The target is a response regulator with a CheY-like receiver domain and a winged-helix DNA-binding domain: MQKKIKVLLIEDDTDAAKEVVDFLENVGFELTVAETAVEGLTKLATQAYELLLLDLSLPDFSGFEVIKQINNQNSIPIIVLSCHTNLDAKIKAFRFGVDDYLCKPFMLEELEVRMWAILKRCSMIKFEASQALLSMDYKNQTISLNNTPLPLTAIEYKILAFLIENKNRVVYRDVLAIHLSSLSSRQSLNYHIQNIRKKLGDSSKKPKFIMTEYGTGYRLVM

The starting design is an 86-residue minibinder: SGEMRQKFINITRLTIRMVGMLNSPNKELLISMLENVVDQLARYGPSQKVIDTLEKIIRILEEEGAEENKMTIEVIKELIRRIRQQ

Binder helices 1 and 4 lie against a largely helical surface of the target. There, target V38, L41, A45 and the loop residue F61 offer nonpolar packing, alongside the more polar T42, T46, E65, K68 and Q69. Structures and outcomes here are all computed, so each verdict rests on a prediction rather than a measurement. Every mutant is built from, and compared with, the best design so far, called the baseline.

## Mutant 1: Q6→K + E78→N

Binder Q6, in helix 1, has no steady target contact, and E78, in helix 4, only grazes target V38 and T42. The pair is predicted to be harmless but brings no gain, so the baseline stays. K6 finds no partner and N78 remains marginal, which probably explains why the changes in charge matter little.

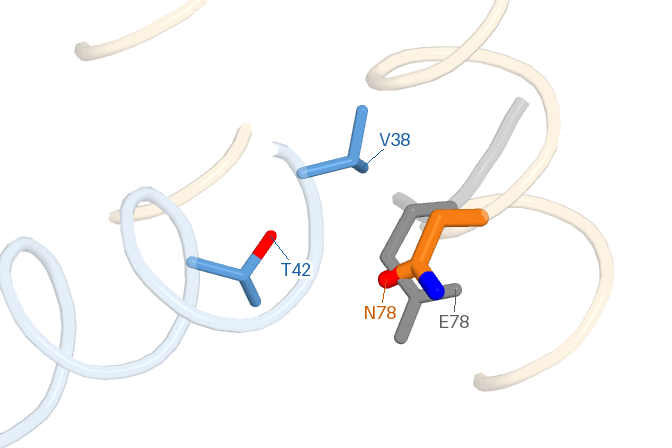
E78→N beside target V38 and T42, with the old side chain gray, the new one orange and target residues blue. In every panel, a dashed line is a polar contact in that particular model; the text goes by what most predictions agree on, which may be fewer bonds.

## Mutant 2: R17→Y

In helix 1, binder R17 just brushes target Q69. The mutant ranks worse and is dropped. Yet Y17 packs against target Q69 and Q73, and binder M71 also reaches Q69, so the contacts do not explain the loss.

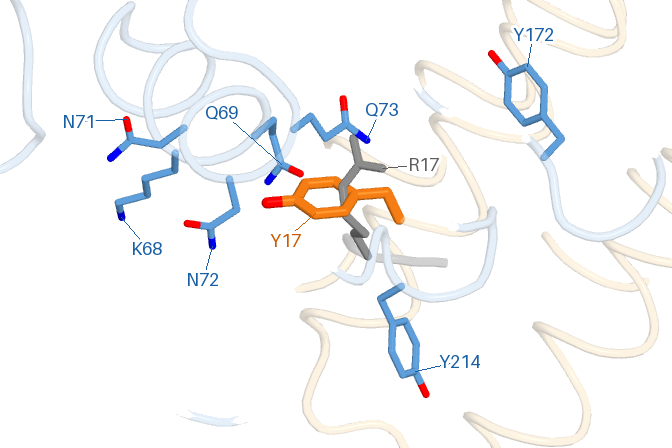
R17→Y with nearby target residues, including Q69, N72 and Q73.

## Mutant 3: Q6→F + M71→R

Binder Q6 lacks a steady partner, whereas M71, in helix 4, rests against target L41, F61 and E65. The modelled interface deteriorates sharply, and neither mutation is kept. The binder can no longer be placed reliably. A charge beside nonpolar L41 and F61 is a plausible cause, although F6 may contribute.

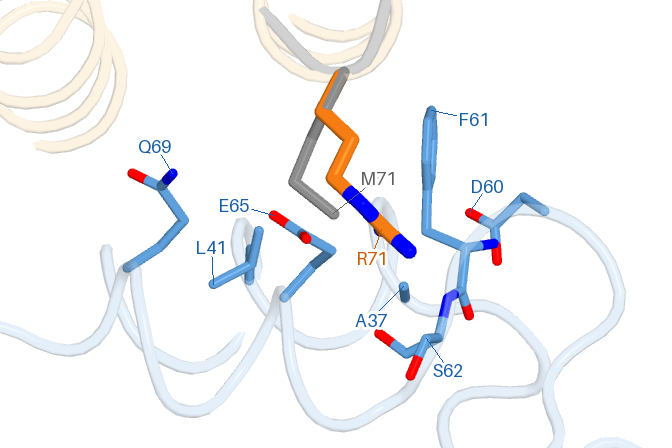
M71→R laid onto the earlier design's pose, near target L41, F61 and E65.

## Mutant 4: M18→F

Binder M18, in helix 1, lies against target Q69. Phenylalanine brings a large predicted loss, so methionine stays. No dependable pose emerges, but a rigid ring may fit poorly where a slender, flexible chain sat.

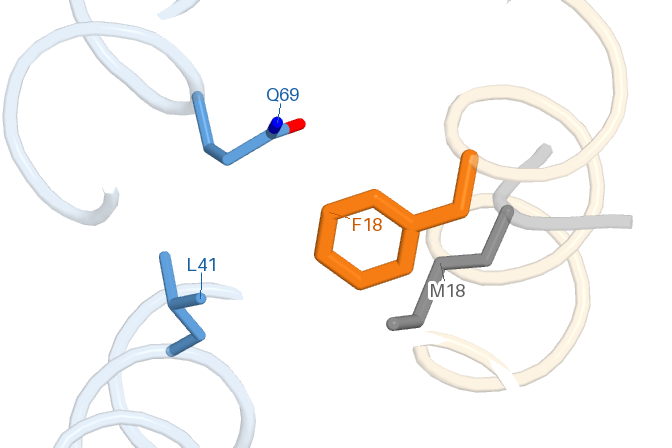
M18→F with target L41 and Q69.

## Mutant 5: R17→A + M18→R

These helix 1 neighbors both meet target Q69, R17 lightly and M18 more fully. The mutant ranks far worse and is discarded. Its placement is uncertain. Losing methionine's packing may again be responsible, though the two mutations cannot be separated.

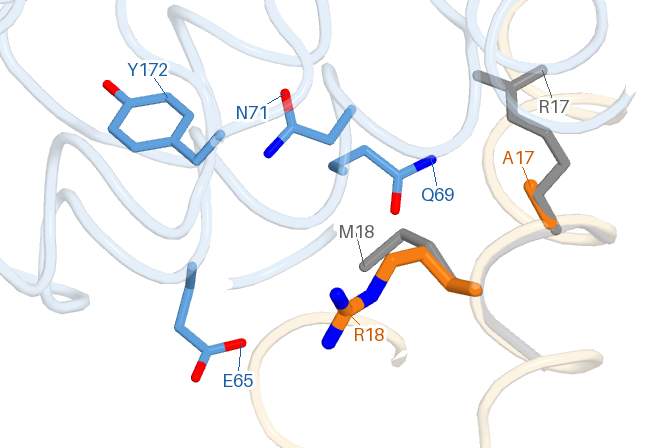
R17→A and M18→R with target E65, Q69, N71 and Y172.

## Mutant 6: Q6→I + K70→E

Binder Q6 makes no lasting contact, while K70, in helix 4, leans on target F61. The modelled interface is essentially unchanged, and the baseline stands. E70 still meets F61, suggesting that the ring uses the side chain's carbon stem regardless of the charge at its tip.

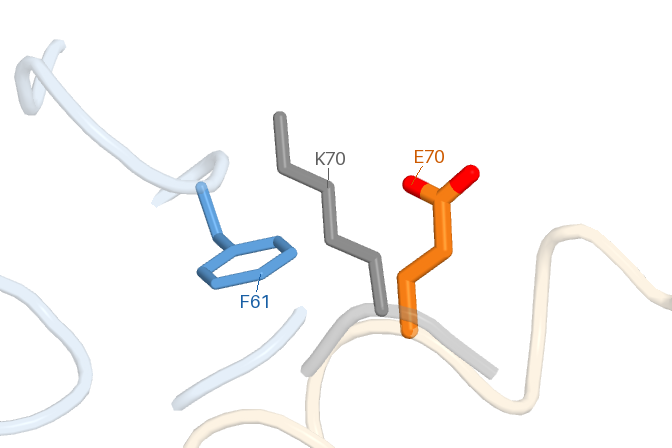
K70→E beside target F61.

## Mutant 7: Q6→I + M18→L

The same change at the unengaged binder Q6 now accompanies one at M18, the partner of target Q69. The combination is predicted to be harmful and is not retained. Its pose is unreliable. Because I6 was tolerated in mutant 6, suspicion falls on leucine, whose branched shape may not substitute for methionine despite its similar size.

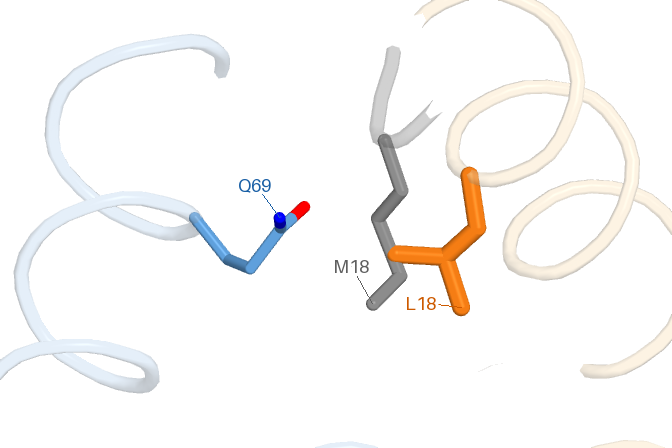
M18→L beside target Q69.

## Mutant 8: K56→E

Binder K56 sits in helix 3, without a steady target contact. With its charge reversed, the modelled interface improves, and this mutant becomes the baseline. E56 has no target partner either, so direct contacts do not explain the gain.

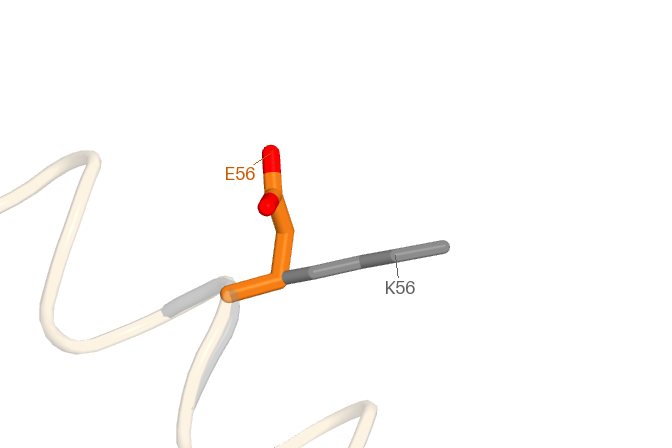
K56→E, with the old binder laid onto the new pose and no target residue close enough to draw.

## Mutant 9: I11→T + R13→V

In helix 1 of the new baseline, I11 packs against target T42 and T46, and R13 hydrogen-bonds to target Y172, in a loop of the winged-helix domain. A large predicted loss rules out this pair. No trustworthy pose remains. Threonine offers less nonpolar surface and valine's side chain cannot hydrogen-bond, so either could be responsible.

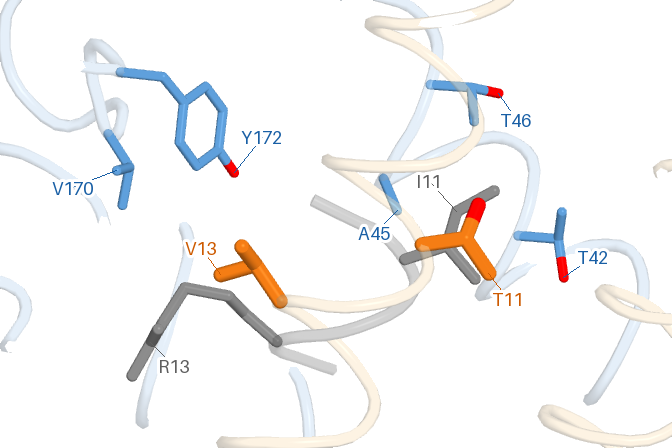
I11→T and R13→V with target T42, A45, T46, V170 and Y172.

## Mutant 10: N10→F + M18→F

Binder N10, in helix 1, hydrogen-bonds to the backbone of target A45, while M18 contacts target Q69. The mutant ranks far worse, leaving the baseline in place. Its position on the target is unresolved. F10 cannot supply the side-chain hydrogen bond, but M18→F was very damaging alone and may account for the result.

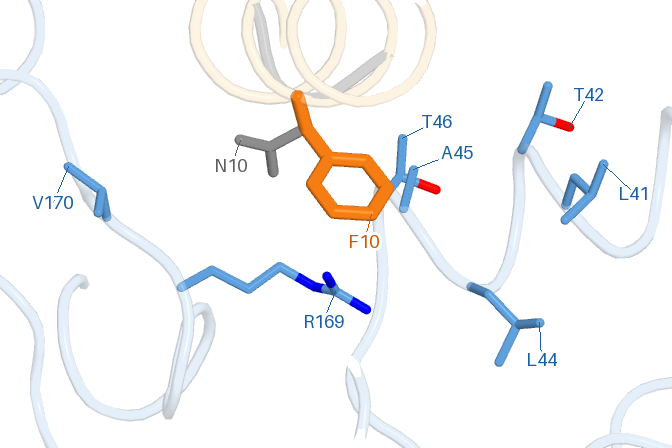
N10→F laid onto the earlier design's pose, near target A45, T46 and R169.

## Mutant 11: V75→L + R82→Y

In helix 4, binder V75 sits against target V38, and R82 hydrogen-bonds to target T42. These mutations are predicted to be very harmful and are set aside. L75 only skims target V38 and T42, and Y82 has no steady contact. Poorer packing, the missing hydrogen bond or both probably underlie the loss.

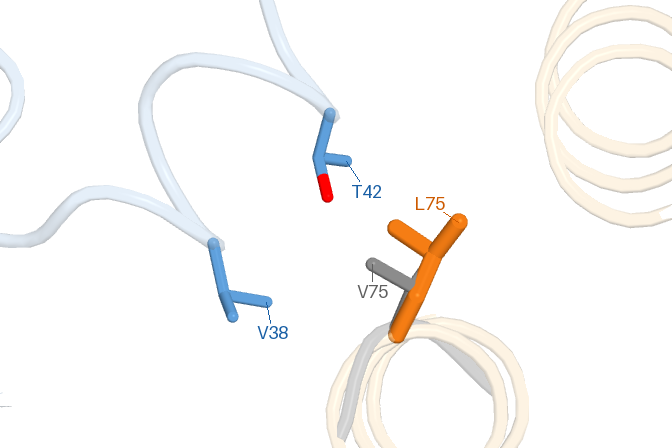
V75→L near target V38 and T42, with the old binder laid onto the new pose.

## Mutant 12: N10→T + V38→I

Binder N10 bonds to the target A45 backbone, and the binder's own V38, in helix 2, touches target Y172. The modelled interface deteriorates greatly, so the baseline holds. The pose shifts: T10 lies against target A45 and T46 without the hydrogen bond, and I38 loses Y172. Threonine may be too short to make the bond, though either mutation could move the binder.

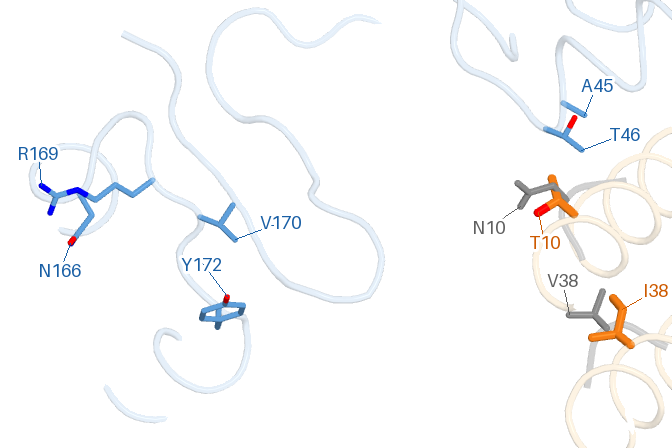
Binder N10→T and V38→I with target residues including A45, T46 and Y172.

## Mutant 13: M21→Q + E35→R

Binder M21, in helix 1, rests on target K68, while E35, in helix 2, has no steady partner. The result is a predicted gain, and both mutations join E56 in the baseline. Q21 hydrogen-bonds to target Q69, and R35 remains unengaged. Binder N10 also gains packing with target R169, and binder A42 with target Y172. An amide plausibly suits this polar edge, but an indirect effect of R35 cannot be excluded.

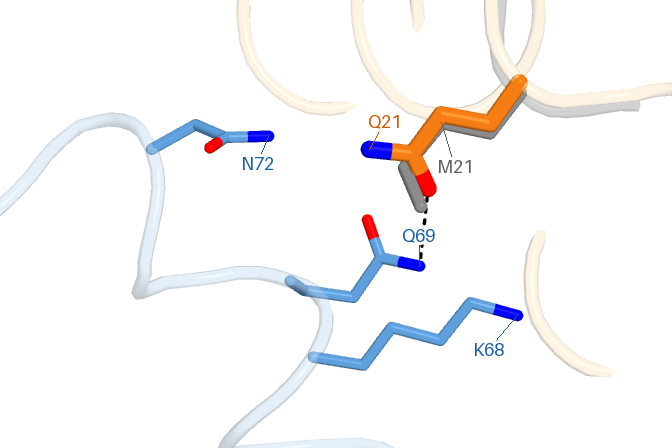
M21→Q with target K68, Q69 and N72.

## Mutant 14: M18→Q + E74→K

Binder M18 meets target Q69, and E74, in helix 4, lies against target F61. This mutant ranks far worse and is abandoned. Q18 still touches Q69, and K74 reaches target V38 as well as F61, but binder Q21 loses its hydrogen bond to Q69. That disruption may matter, as may the loss of methionine or the reversed charge at 74.

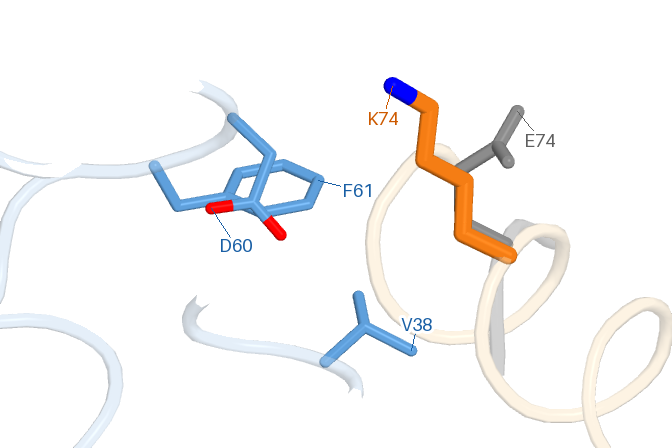
E74→K with target V38, D60 and F61.

## Mutant 15: I11→T + A42→R

Binder I11 covers target T42 and T46, while A42, in helix 2, sits against target Y172. The predicted loss is large, and neither mutation is carried forward. In a shifted pose, T11 hardly reaches the threonines and R42 has no steady contact. Binder R5 loses target I178, and binder E3 leaves target F162 and the like-charged E165. Both mutants containing T11 fare badly, hinting that isoleucine's bulk matters, though arginine may also be too large beside Y172.

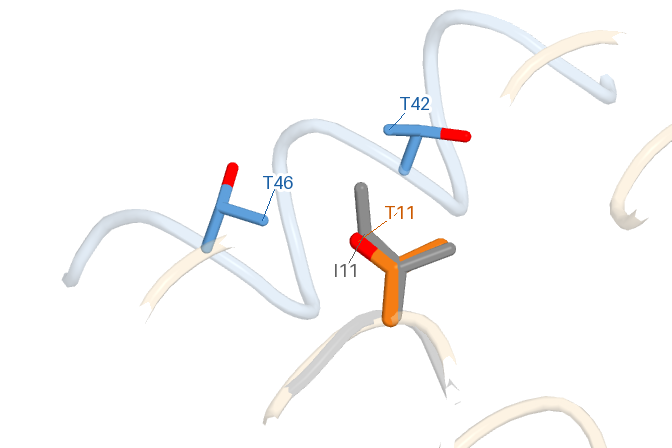
I11→T near target T42 and T46, with the old binder laid onto the new pose.

## Mutant 16: L29→Q + M71→L

Binder L29, in helix 2, makes no regular target contact, and M71 nestles against target L41, F61 and E65. The pair is predicted to be helpful and enters the baseline. L71 keeps those partners, while Q29 has none. Elsewhere, binder R13 gains packing with target V170, and binder V75 loses it with target V38. Unlike arginine, leucine preserves the nonpolar character at 71 and may fit better than methionine, but its effect is not isolated from that of Q29.

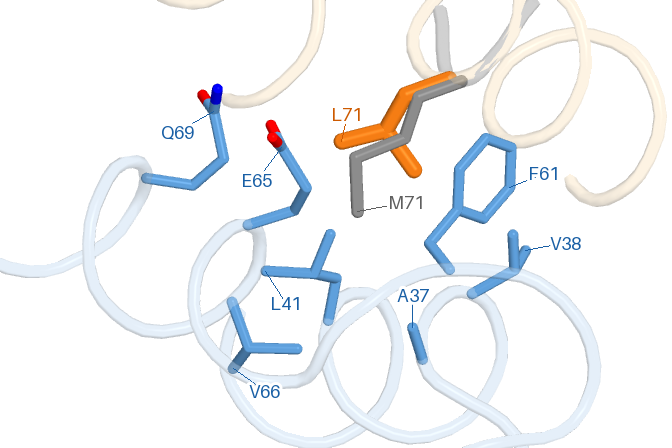
M71→L among target residues including L41, F61 and E65.

## The resulting design

The best design overall is mutant 16: SGEMRQKFINITRLTIRMVGQLNSPNKEQLISMLRNVVDQLARYGPSQKVIDTLEEIIRILEEEGAEENKLTIEVIKELIRRIRQQ

It carries M21→Q + L29→Q + E35→R + K56→E + M71→L, ranks far better than the start and has a confidently predicted interface.

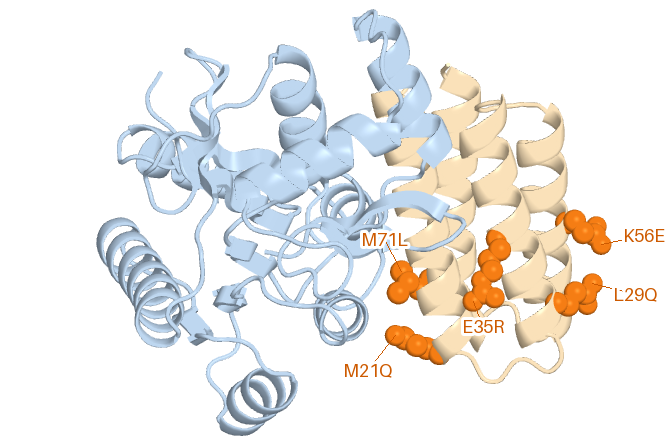
The whole final complex, with the target pale blue, the binder pale orange and side chains that differ from the start as orange spheres.

The predictions favor a nonpolar center: binder I11 against target T42 and T46, L14 against L41 and A45, and L71 against L41, F61 and E65. They also favor methionine at binder position 18, beside target Q69. Every mutant replacing it ranks worse, although only phenylalanine is tested alone.

Around this center, the favored design uses polar side chains. Binder N10 hydrogen-bonds to target N166 and the A45 backbone, R17 to Q73, and Q21 to Q69, while binder R43 forms a salt bridge with target D174. Binder I9 and the small A42 pack against target Y172. Binder Q6, replaceable early on, ends up bonding to the backbone of target V170 and Y172, so its early tolerance may no longer hold.

The predictions argue against aromatic rings at binder positions 17 and 18. With less certainty, because the mutations come in pairs, they discourage arginine at 42 or 71, threonine at 11, lysine at 74, replacing N10, and V75→L + R82→Y. Binder position 70 appears to accept either charge, and the predicted gain from E56 shows that positions outside the interface also deserve attention.